User: An exposed methionine sits amid charged and aromatic residues on this HTH araC/xylS-type domain-containing protein from Marinobacter sp. C1S70. How does the minibinder meet it?

Target: MPLKGSPAPKSEANLEFLVARTRCHRKPGNLEADETAMQVRELIMSQPGRPCNTENIARRLDISPRTLRQHLASAGTSFRELRNEIRESFATLYLKDTNVPLESISEKLGFSDQAGFTKAYRSWTGTTPGDVRRQARSKK

Starting binder: SRARRRRLRLLLMRFMRRLMKAFLKNYAKGGKSASSFSAAAADEDLKIFRKVLIKEMKKFLNQ

The predicted pose of the binder on its target:
Amino acid sequence: MPLKGSPAPKSEANLEFLVARTRCHRKPGNLEADETAMQVRELIMSQPGRPCNTENIARRLDISPRTLRQHLASAGTSFRELRNEIRESFATLYLKDTNVPLESISEKLGFSDQAGFTKAYRSWTGTTPGDVRRQARSKK
Amino acid sequence: SRARRRRLRLLLMRFMRRLMKAFLKNYAKGGKSASSFSAAAADEDLKIFRKVLIKEMKKFLNQ
């Protein structure tokens, strides 16, 4: 039976399924793992250009690096995955939705130079920042 | 399951507010190169942050 009064996106159905799965899989202590993952996302997103590692993040959260890794794994991710996903999101939105120069985007995201930014972006998305920008601008 | 959805939405709203506050605080502090900073540039960065925040919330909901 389809959900009544739910005309909406598949994301609501997916959310309900995810919540049910999460609760069935989790012990009382897993709430801490989910909150830790949110705190790590907060730290990364608030300073997307600032380099940090698991040791620095663990110190800021007042937990051991081992506990941090365990919590992120329990949440289905890792520090590297979170950082790359967030940097990619910022990069893609800057490229498509602004005229901020590529060099400035690279700086904002904490790369030492534009070449490093281009290499990382290609590894994440399969294409270059320049191509993404050109394609977005040609669609004016 | 209605109560469950409402609780998750409240958690996400609290998470969004905390992220927005943290971003604005750190963004202002991170402006040591403030000579290149302008009101228009700040508006642009804030718009991008809001879009990233929404995208990350959707990923969280779909995990």
């Amino acid at each position: 039976m389809p959900l009544k009064g739910s005309p909406a996106p598949k994301s609501e159905a997916n959310l309900e399924f995810l919540v049910a799965r999460t609760r069935c899989h989790r012990k009382p202590g897993n709430l801490e793992a989910d909150e830790t993952a949110m705190q790590v996302r907060e730290l990364i997103m608030s300073q997307p250009g600032r380099p940090c590692n698991t040791e620095n993040i663990a110190r800021r959260l007042d937990i051991s690096p081992r506990t941090l890794r365990q919590h992120l794994a329990s949440a289905g991710t890792s520090f590297r995955e979170l950082r790359n996903e967030i940097r990619e999101s910022f990069a893609t939105l800057y490229l498509k939705d602004t005229n901020v120069p590529l060099e400035s985007i690279s700086e904002k995201l904490g790369f030492s130079d534009q070449a490093g930014f281009t290499k990382a972006y290609r590894s994440w998305t399969g294409t270059t920042p320049g191509d993404v920008r050109r394609q977005a601008r040609s669609k004016k | 399951s209605r109560a469950r959805r409402r609780r998750l939405r409240l958690l996400l709203m609290r998470f969004m507010r905390r992220l927005m506050k943290a971003f604005l605080k750190n963004y202002a502090k991170g402006g040591k190169s403030a000579s290149s900073f302008s009101a228009a540039a700040a508006d642009e960065d804030l718009k991008i942050f809001r879009k990233v925040l929404i995208k990350e919330m959707k990923k969280f909901l779909n995990q």

Model: All structures here are predicted, and every verdict on binding is computed from them rather than measured. The binder's first helix lays Leu11, Phe15, Arg18 and Leu19 along target Met38, Glu42 and that methionine, Met45. Its second sets Ile48 and Val52 against target Phe90 and Leu93.

User: What comes of giving the binder glutamine in place of Glu44 and threonine in place of Leu53?

Model: The pair is predicted to boost binding, so this mutant becomes the working design. These second-helix positions still touch target Thr98 and Met45, respectively. The pose shifts, but the contacts offer no clear explanation.

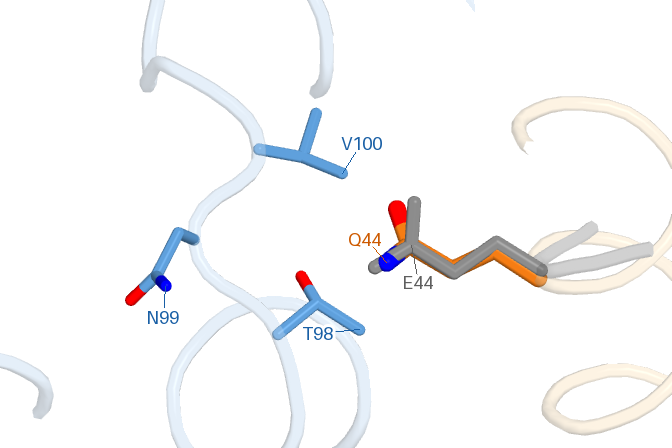
Glutamine (orange) in place of Glu44 (gray), beside target Thr98, Asn99 and Val100 (blue). Throughout, dashed lines are the polar contacts of just the one model drawn; a bond that most other predictions lack is treated as absent in the text.

User: And proline in place of Asp45, with glutamine in place of Leu61?

Model: That mutant is far less likely to bind, by the model, and has no reliable pose. Asp45 had bonded to target Tyr94 and Lys108, while Leu61 had no regular partner. Proline probably forfeits those bonds and distorts the helix.

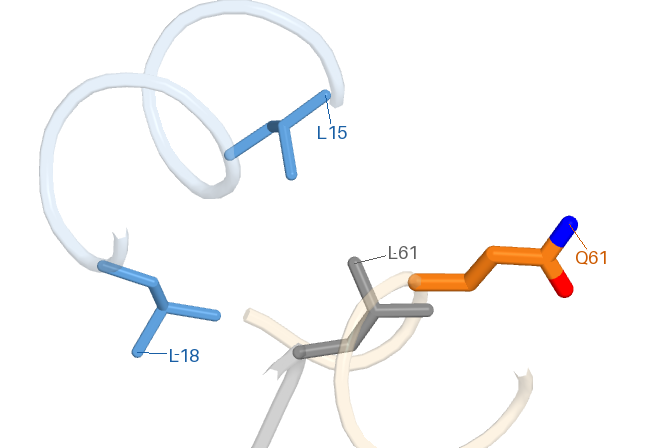
Glutamine in place of Leu61, overlaid on the earlier pose near target Leu15 and Leu18.

User: How about methionine in place of both Ile48 and Leu61?

Model: The modelled interaction gets far weaker, with no convincing placement. Ile48 had nestled among target Phe90, Leu93, Tyr94 and Thr98, which may suit its compact, branched shape, though either mutation could be responsible.

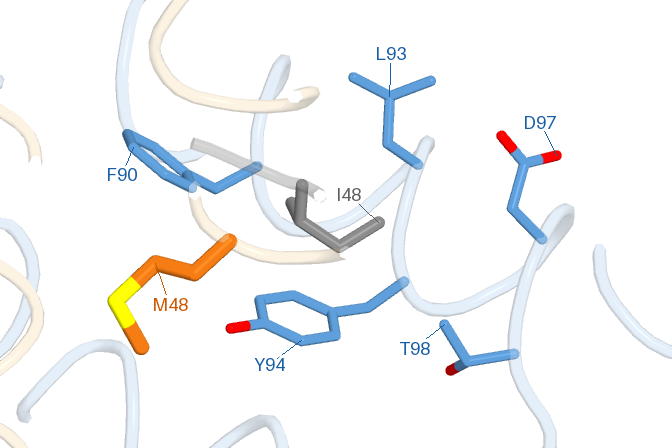
Methionine in place of Ile48, overlaid on the earlier pose near target Phe90, Leu93 and Tyr94.

User: Methionine in place of Leu19 and valine in place of Lys55?

Model: The modelled interaction gets stronger, and both are kept. Met19 retains leucine's contacts with target Glu42 and Met45, while Val55 gives up a hydrogen bond to target Ser89. The binder shifts to reach target Pro9, Glu16 and Leu18, which may contribute.

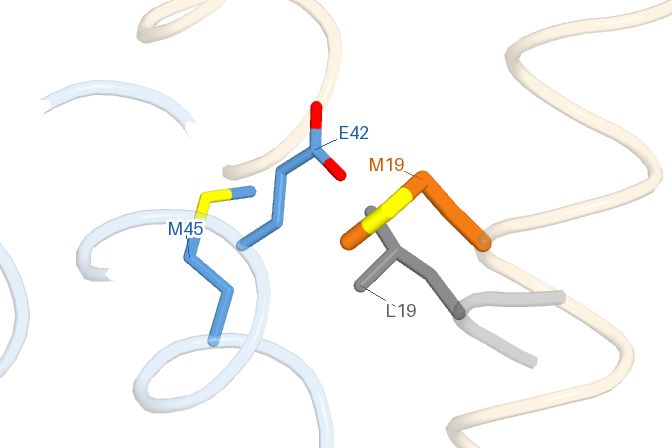
Methionine in place of Leu19, beside target Glu42 and Met45.

User: What about serine in place of Arg18 and glutamate in place of Asp45?

Model: Predicted binding is about the same, so the working design stands. In a shifted pose, Ser18 touches target Glu42 without arginine's salt bridge. Glu45, still acidic, preserves the bonds to target Tyr94 and Lys108.

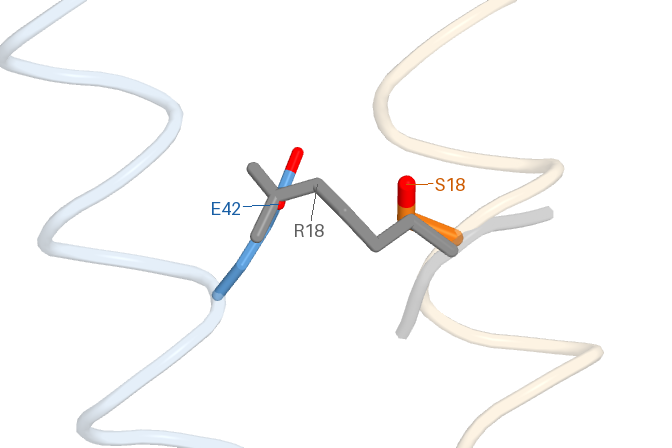
Serine in place of Arg18 near target Glu42, with the old binder superimposed.

User: Valine in place of Arg18 and arginine in place of Phe49?

Model: Together they are predicted to diminish binding. Val18 loses the salt bridge to target Glu42, but serine's loss of it was tolerated. That casts suspicion on Arg49, which hydrogen-bonds to the target backbone yet puts charge where phenylalanine lay against nonpolar target Met45 and Phe90.

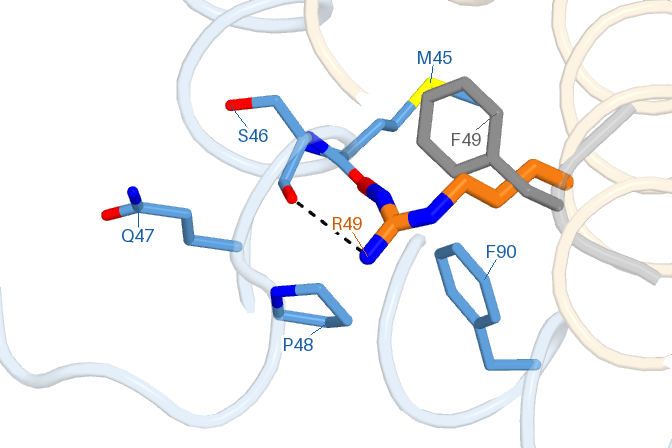
Arginine in place of Phe49 near target Met45, Ser46 and Phe90, with the old binder superimposed.

User: Lysine in place of Asn26 and methionine in place of Phe60?

Model: This mutant is more likely to bind, by the model, and becomes the working design. Lys26 keeps only asparagine's bond to the backbone of target Ser46. Met60 stays on target Met38 and trades target Asn14 and Leu18 for Arg41. The shift also brings binder Phe15 onto target Met45, perhaps improving the nonpolar fit.

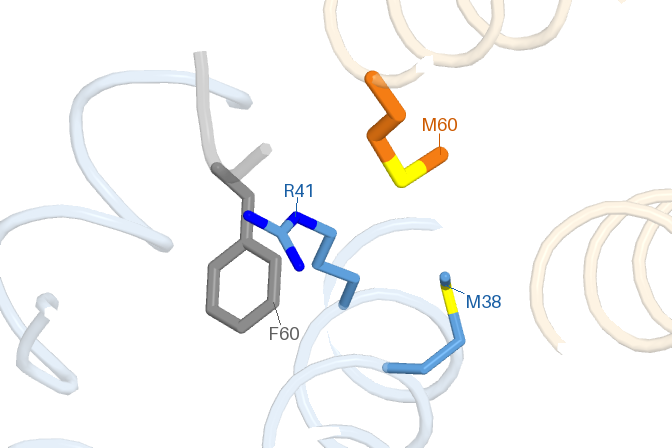
Methionine in place of Phe60 near target Met38 and Arg41, with the old binder superimposed.

User: What happens with isoleucine in place of Glu56 and alanine in place of Asn62?

Model: The modelled interaction holds about level, and neither is kept. Ile56 removes a charge clash with target Glu85 but also a hydrogen bond to target Ser89, effects that may cancel. Position 62 has no lasting contact either way.

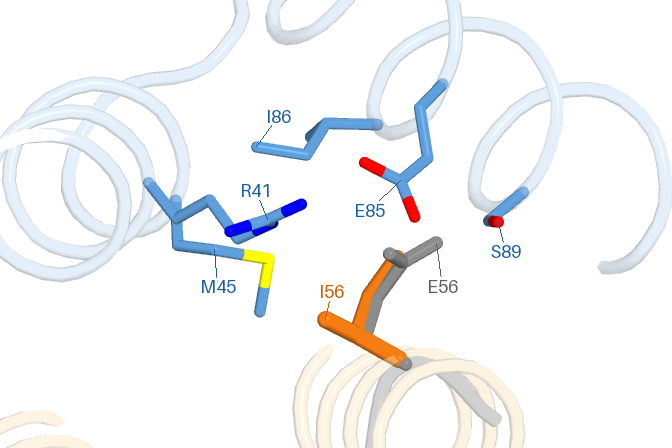
Isoleucine in place of Glu56, beside target Arg41, Glu85 and Ser89.

User: Tyrosine in place of Arg18 and leucine in place of Met19?

Model: They are predicted to diminish binding sharply. Tyr18 cannot form the salt bridge to target Glu42, and binder Lys26 loses its backbone bond. Leu19 touches the same residues as methionine, so the contacts hardly explain so large a drop.

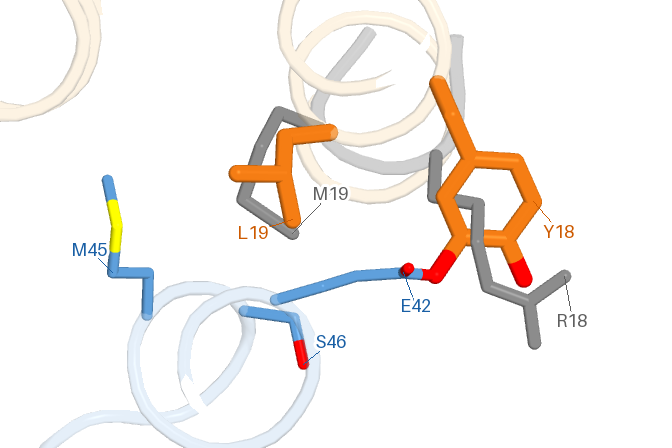
Tyrosine in place of Arg18 and leucine in place of Met19, beside target Glu42, Met45 and Ser46.

User: Alanine in place of Arg7 and leucine in place of Lys26?

Model: The modelled interaction gets weaker. Ala7 reaches target Leu31, where arginine had no steady partner. Leucine's side chain, however, cannot hydrogen-bond to the backbone of target Ser46, a plausible cost.

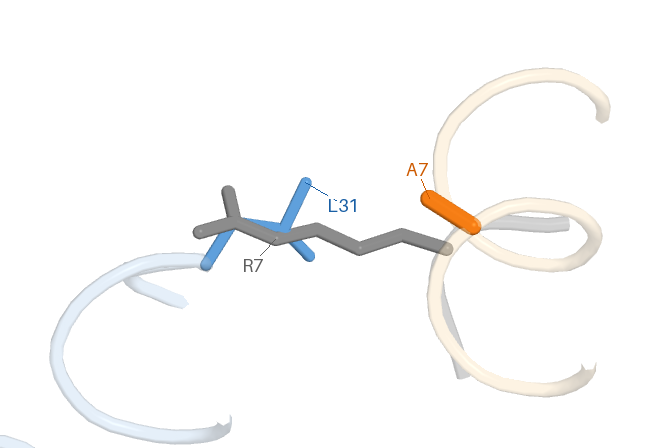
Alanine in place of Arg7 near target Leu31, with the old binder superimposed.

User: And valine in place of Arg7, with glutamate in place of Met20?

Model: Binding is less likely, by the model. Val7 finds target Leu18 and Val19, while binder Leu11 leaves target Asp34 and Glu35. Position 20 has no consistent target contact in either form, so any effect there is probably indirect.

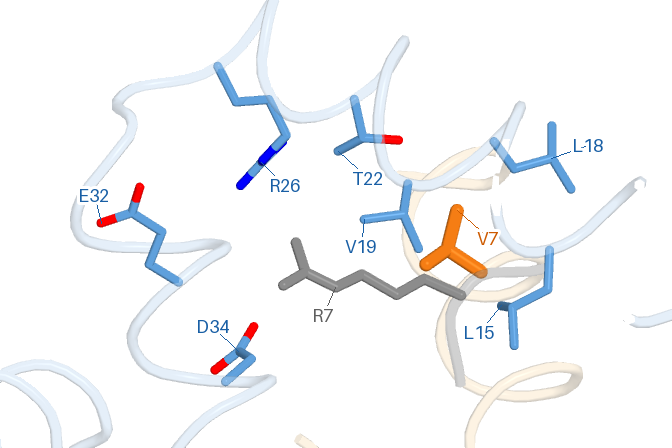
Valine in place of Arg7, beside target Leu15, Leu18 and Val19.

User: Asparagine in place of Met19 and tryptophan in place of Ile48?

Model: This mutant is far less likely to bind, by the model, and its placement is uncertain. Polar asparagine may cover target Met45 poorly, and tryptophan may overfill isoleucine's niche by target Phe90 and Tyr94.

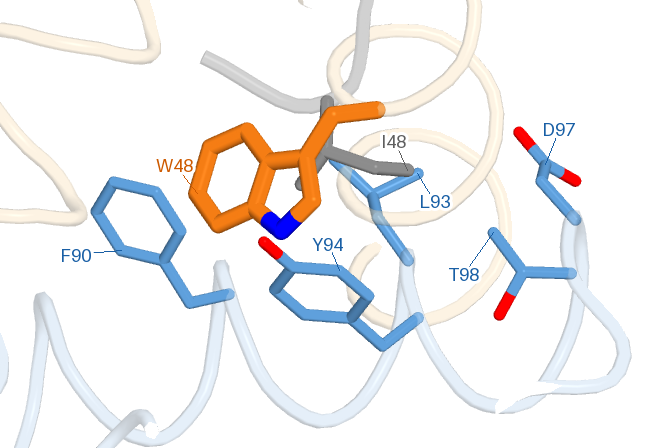
Tryptophan in place of Ile48, overlaid on the earlier pose near target Phe90, Leu93 and Tyr94.

User: How about asparagine in place of Asp45 and isoleucine in place of Val55?

Model: The pair is predicted to diminish binding. Ile55 rests on target Leu93, which valine only grazed. Asn45 hydrogen-bonds to target Tyr94 and Lys108 but loses the salt bridge. Since glutamate was tolerated here, the negative charge seems to matter.

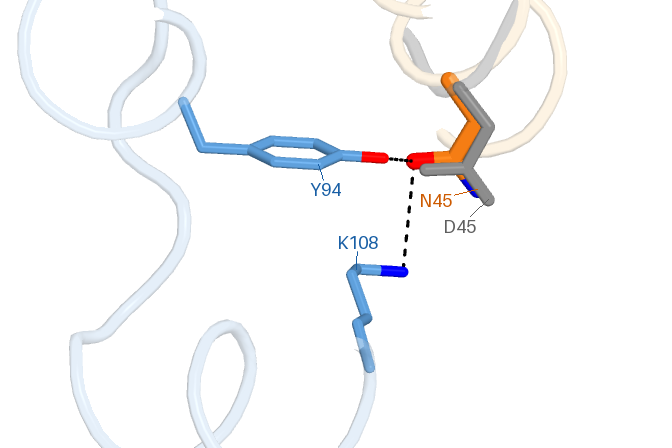
Asparagine in place of Asp45 near target Tyr94 and Lys108, with the old binder superimposed.

User: Methionine in place of Leu8 and valine in place of Ala22?

Model: These are predicted to boost binding, and both join the working design. Val22 settles against target Ser46, which alanine scarcely reached, and Met8 newly brushes target Met38. Binder Phe49 also regains target Met45, suggesting a snugger fit.

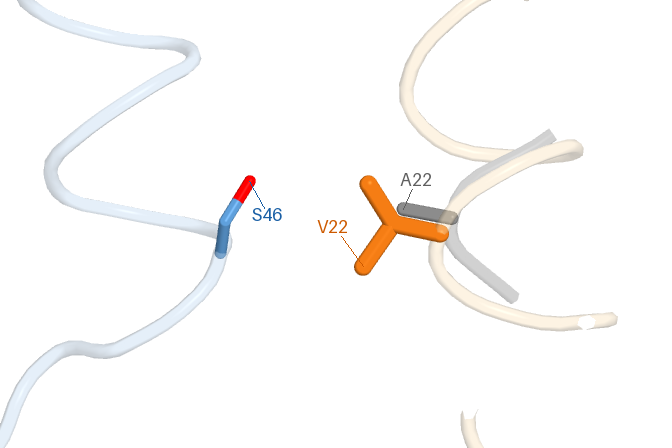
Valine in place of Ala22, beside target Ser46.

User: Alanine in place of Lys21 and glutamate in place of Ile54?

Model: Predicted binding is essentially unchanged, and neither is adopted. These positions, one on each helix, have no steady hold on the target before or after.

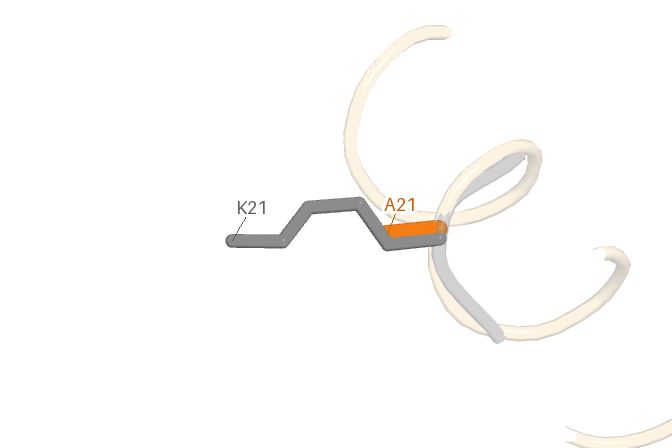
Alanine in place of Lys21, with no target residue close enough to draw.

User: What about arginine in place of Lys58 and alanine in place of Asn62?

Model: The modelled interaction is much the same, so the working design stays. Neither position engages the target. Binder Arg14 loses a salt bridge to target Glu42, apparently at little cost.

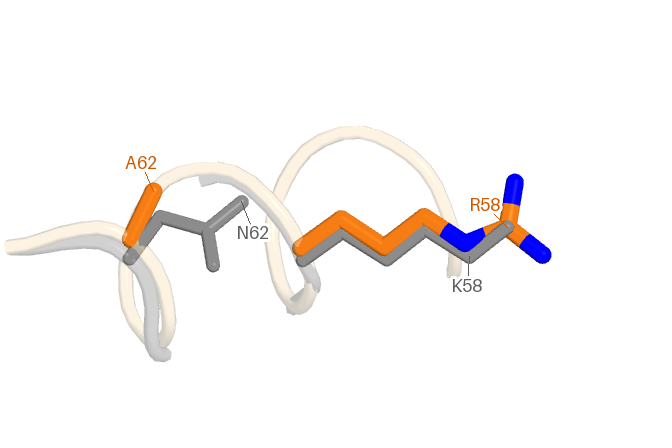
Arginine in place of Lys58 and alanine in place of Asn62, with no target residue nearby.

User: Valine in place of Leu11 and tyrosine in place of Glu56?

Model: The model makes this mutant less likely to bind. Position 11 moves from target Asp34 and Glu35 to Met38. Tyr56 lies against target Thr22, Arg41, Met45 and Ile86, without glutamate's bonds to target Arg41 and Ser89. Isoleucine was tolerated there, so tyrosine's bulk or the shorter Val11 seems a likelier cause than lost charge.

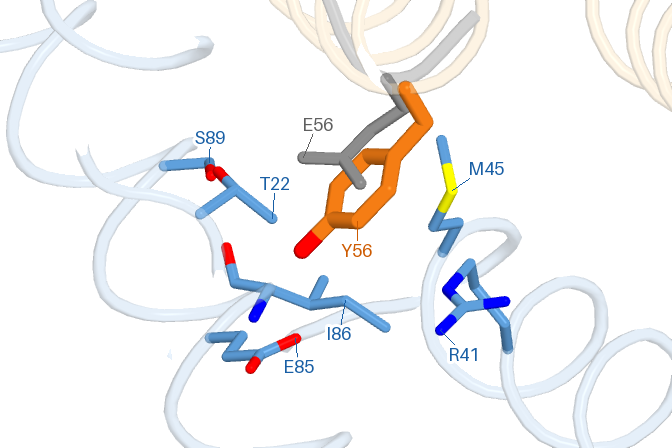
Tyrosine in place of Glu56 near target Arg41, Met45 and Ile86, with the old binder superimposed.

User: Lysine in place of both Asp45 and Glu56?

Model: The modelled interaction gets much weaker, and no dependable pose emerges. Those acids had paired with target Lys108 and Arg41, respectively, so reversing their charges probably turns attraction into repulsion.

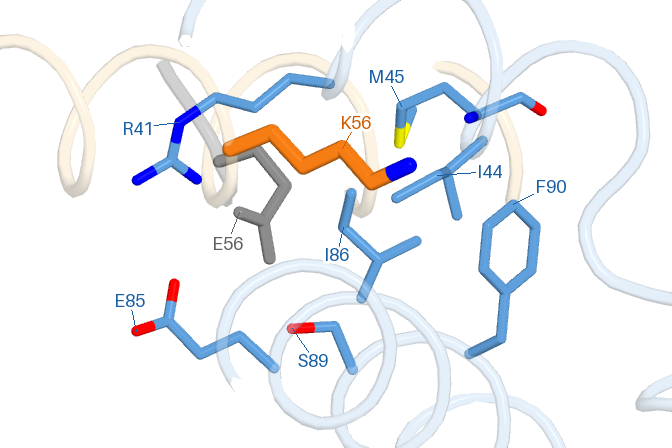
Lysine in place of Glu56, overlaid on the earlier pose near target Arg41, Glu85 and Ser89.

User: Which design comes out best?

Model: It is the working design carrying Met8, Met19, Val22, Lys26, Gln44, Thr53, Val55 and Met60. Its interface is confidently predicted, and it is far more likely to bind than the start, by the model.

Final binder: SRARRRRMRLLLMRFMRRMMKVFLKKYAKGGKSASSFSAAAADQDLKIFRKVTIVEMKKMLNQ

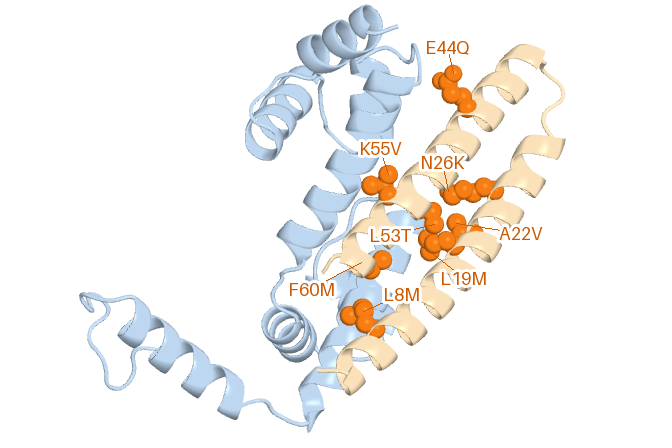
The final complex, with the target pale blue, the binder pale orange and mutated side chains as orange spheres.

User: So what does this target want from a binder?

Model: The predictions favor a nonpolar center: binder Phe15, Met19 and Phe49 around target Met45, with branched Ile48 and Val52 against target Phe90 and Leu93. Flanking it, they favor binder Met60 on target Met38 and a small hydrophobe, Val22, on target Ser46.

At the rim, they favor an acid at binder position 45 for target Tyr94 and Lys108, and a hydrogen-bond donor at 26 for the backbone of target Ser46. Binder Arg18 complements target Glu42 but appears dispensable.

They disfavor mutants with a neutral or positive residue at binder position 45, methionine or tryptophan at 48, arginine at 49, asparagine at 19, or tyrosine at 18 or 56. Because the mutations come in pairs, each single-position preference remains an inference.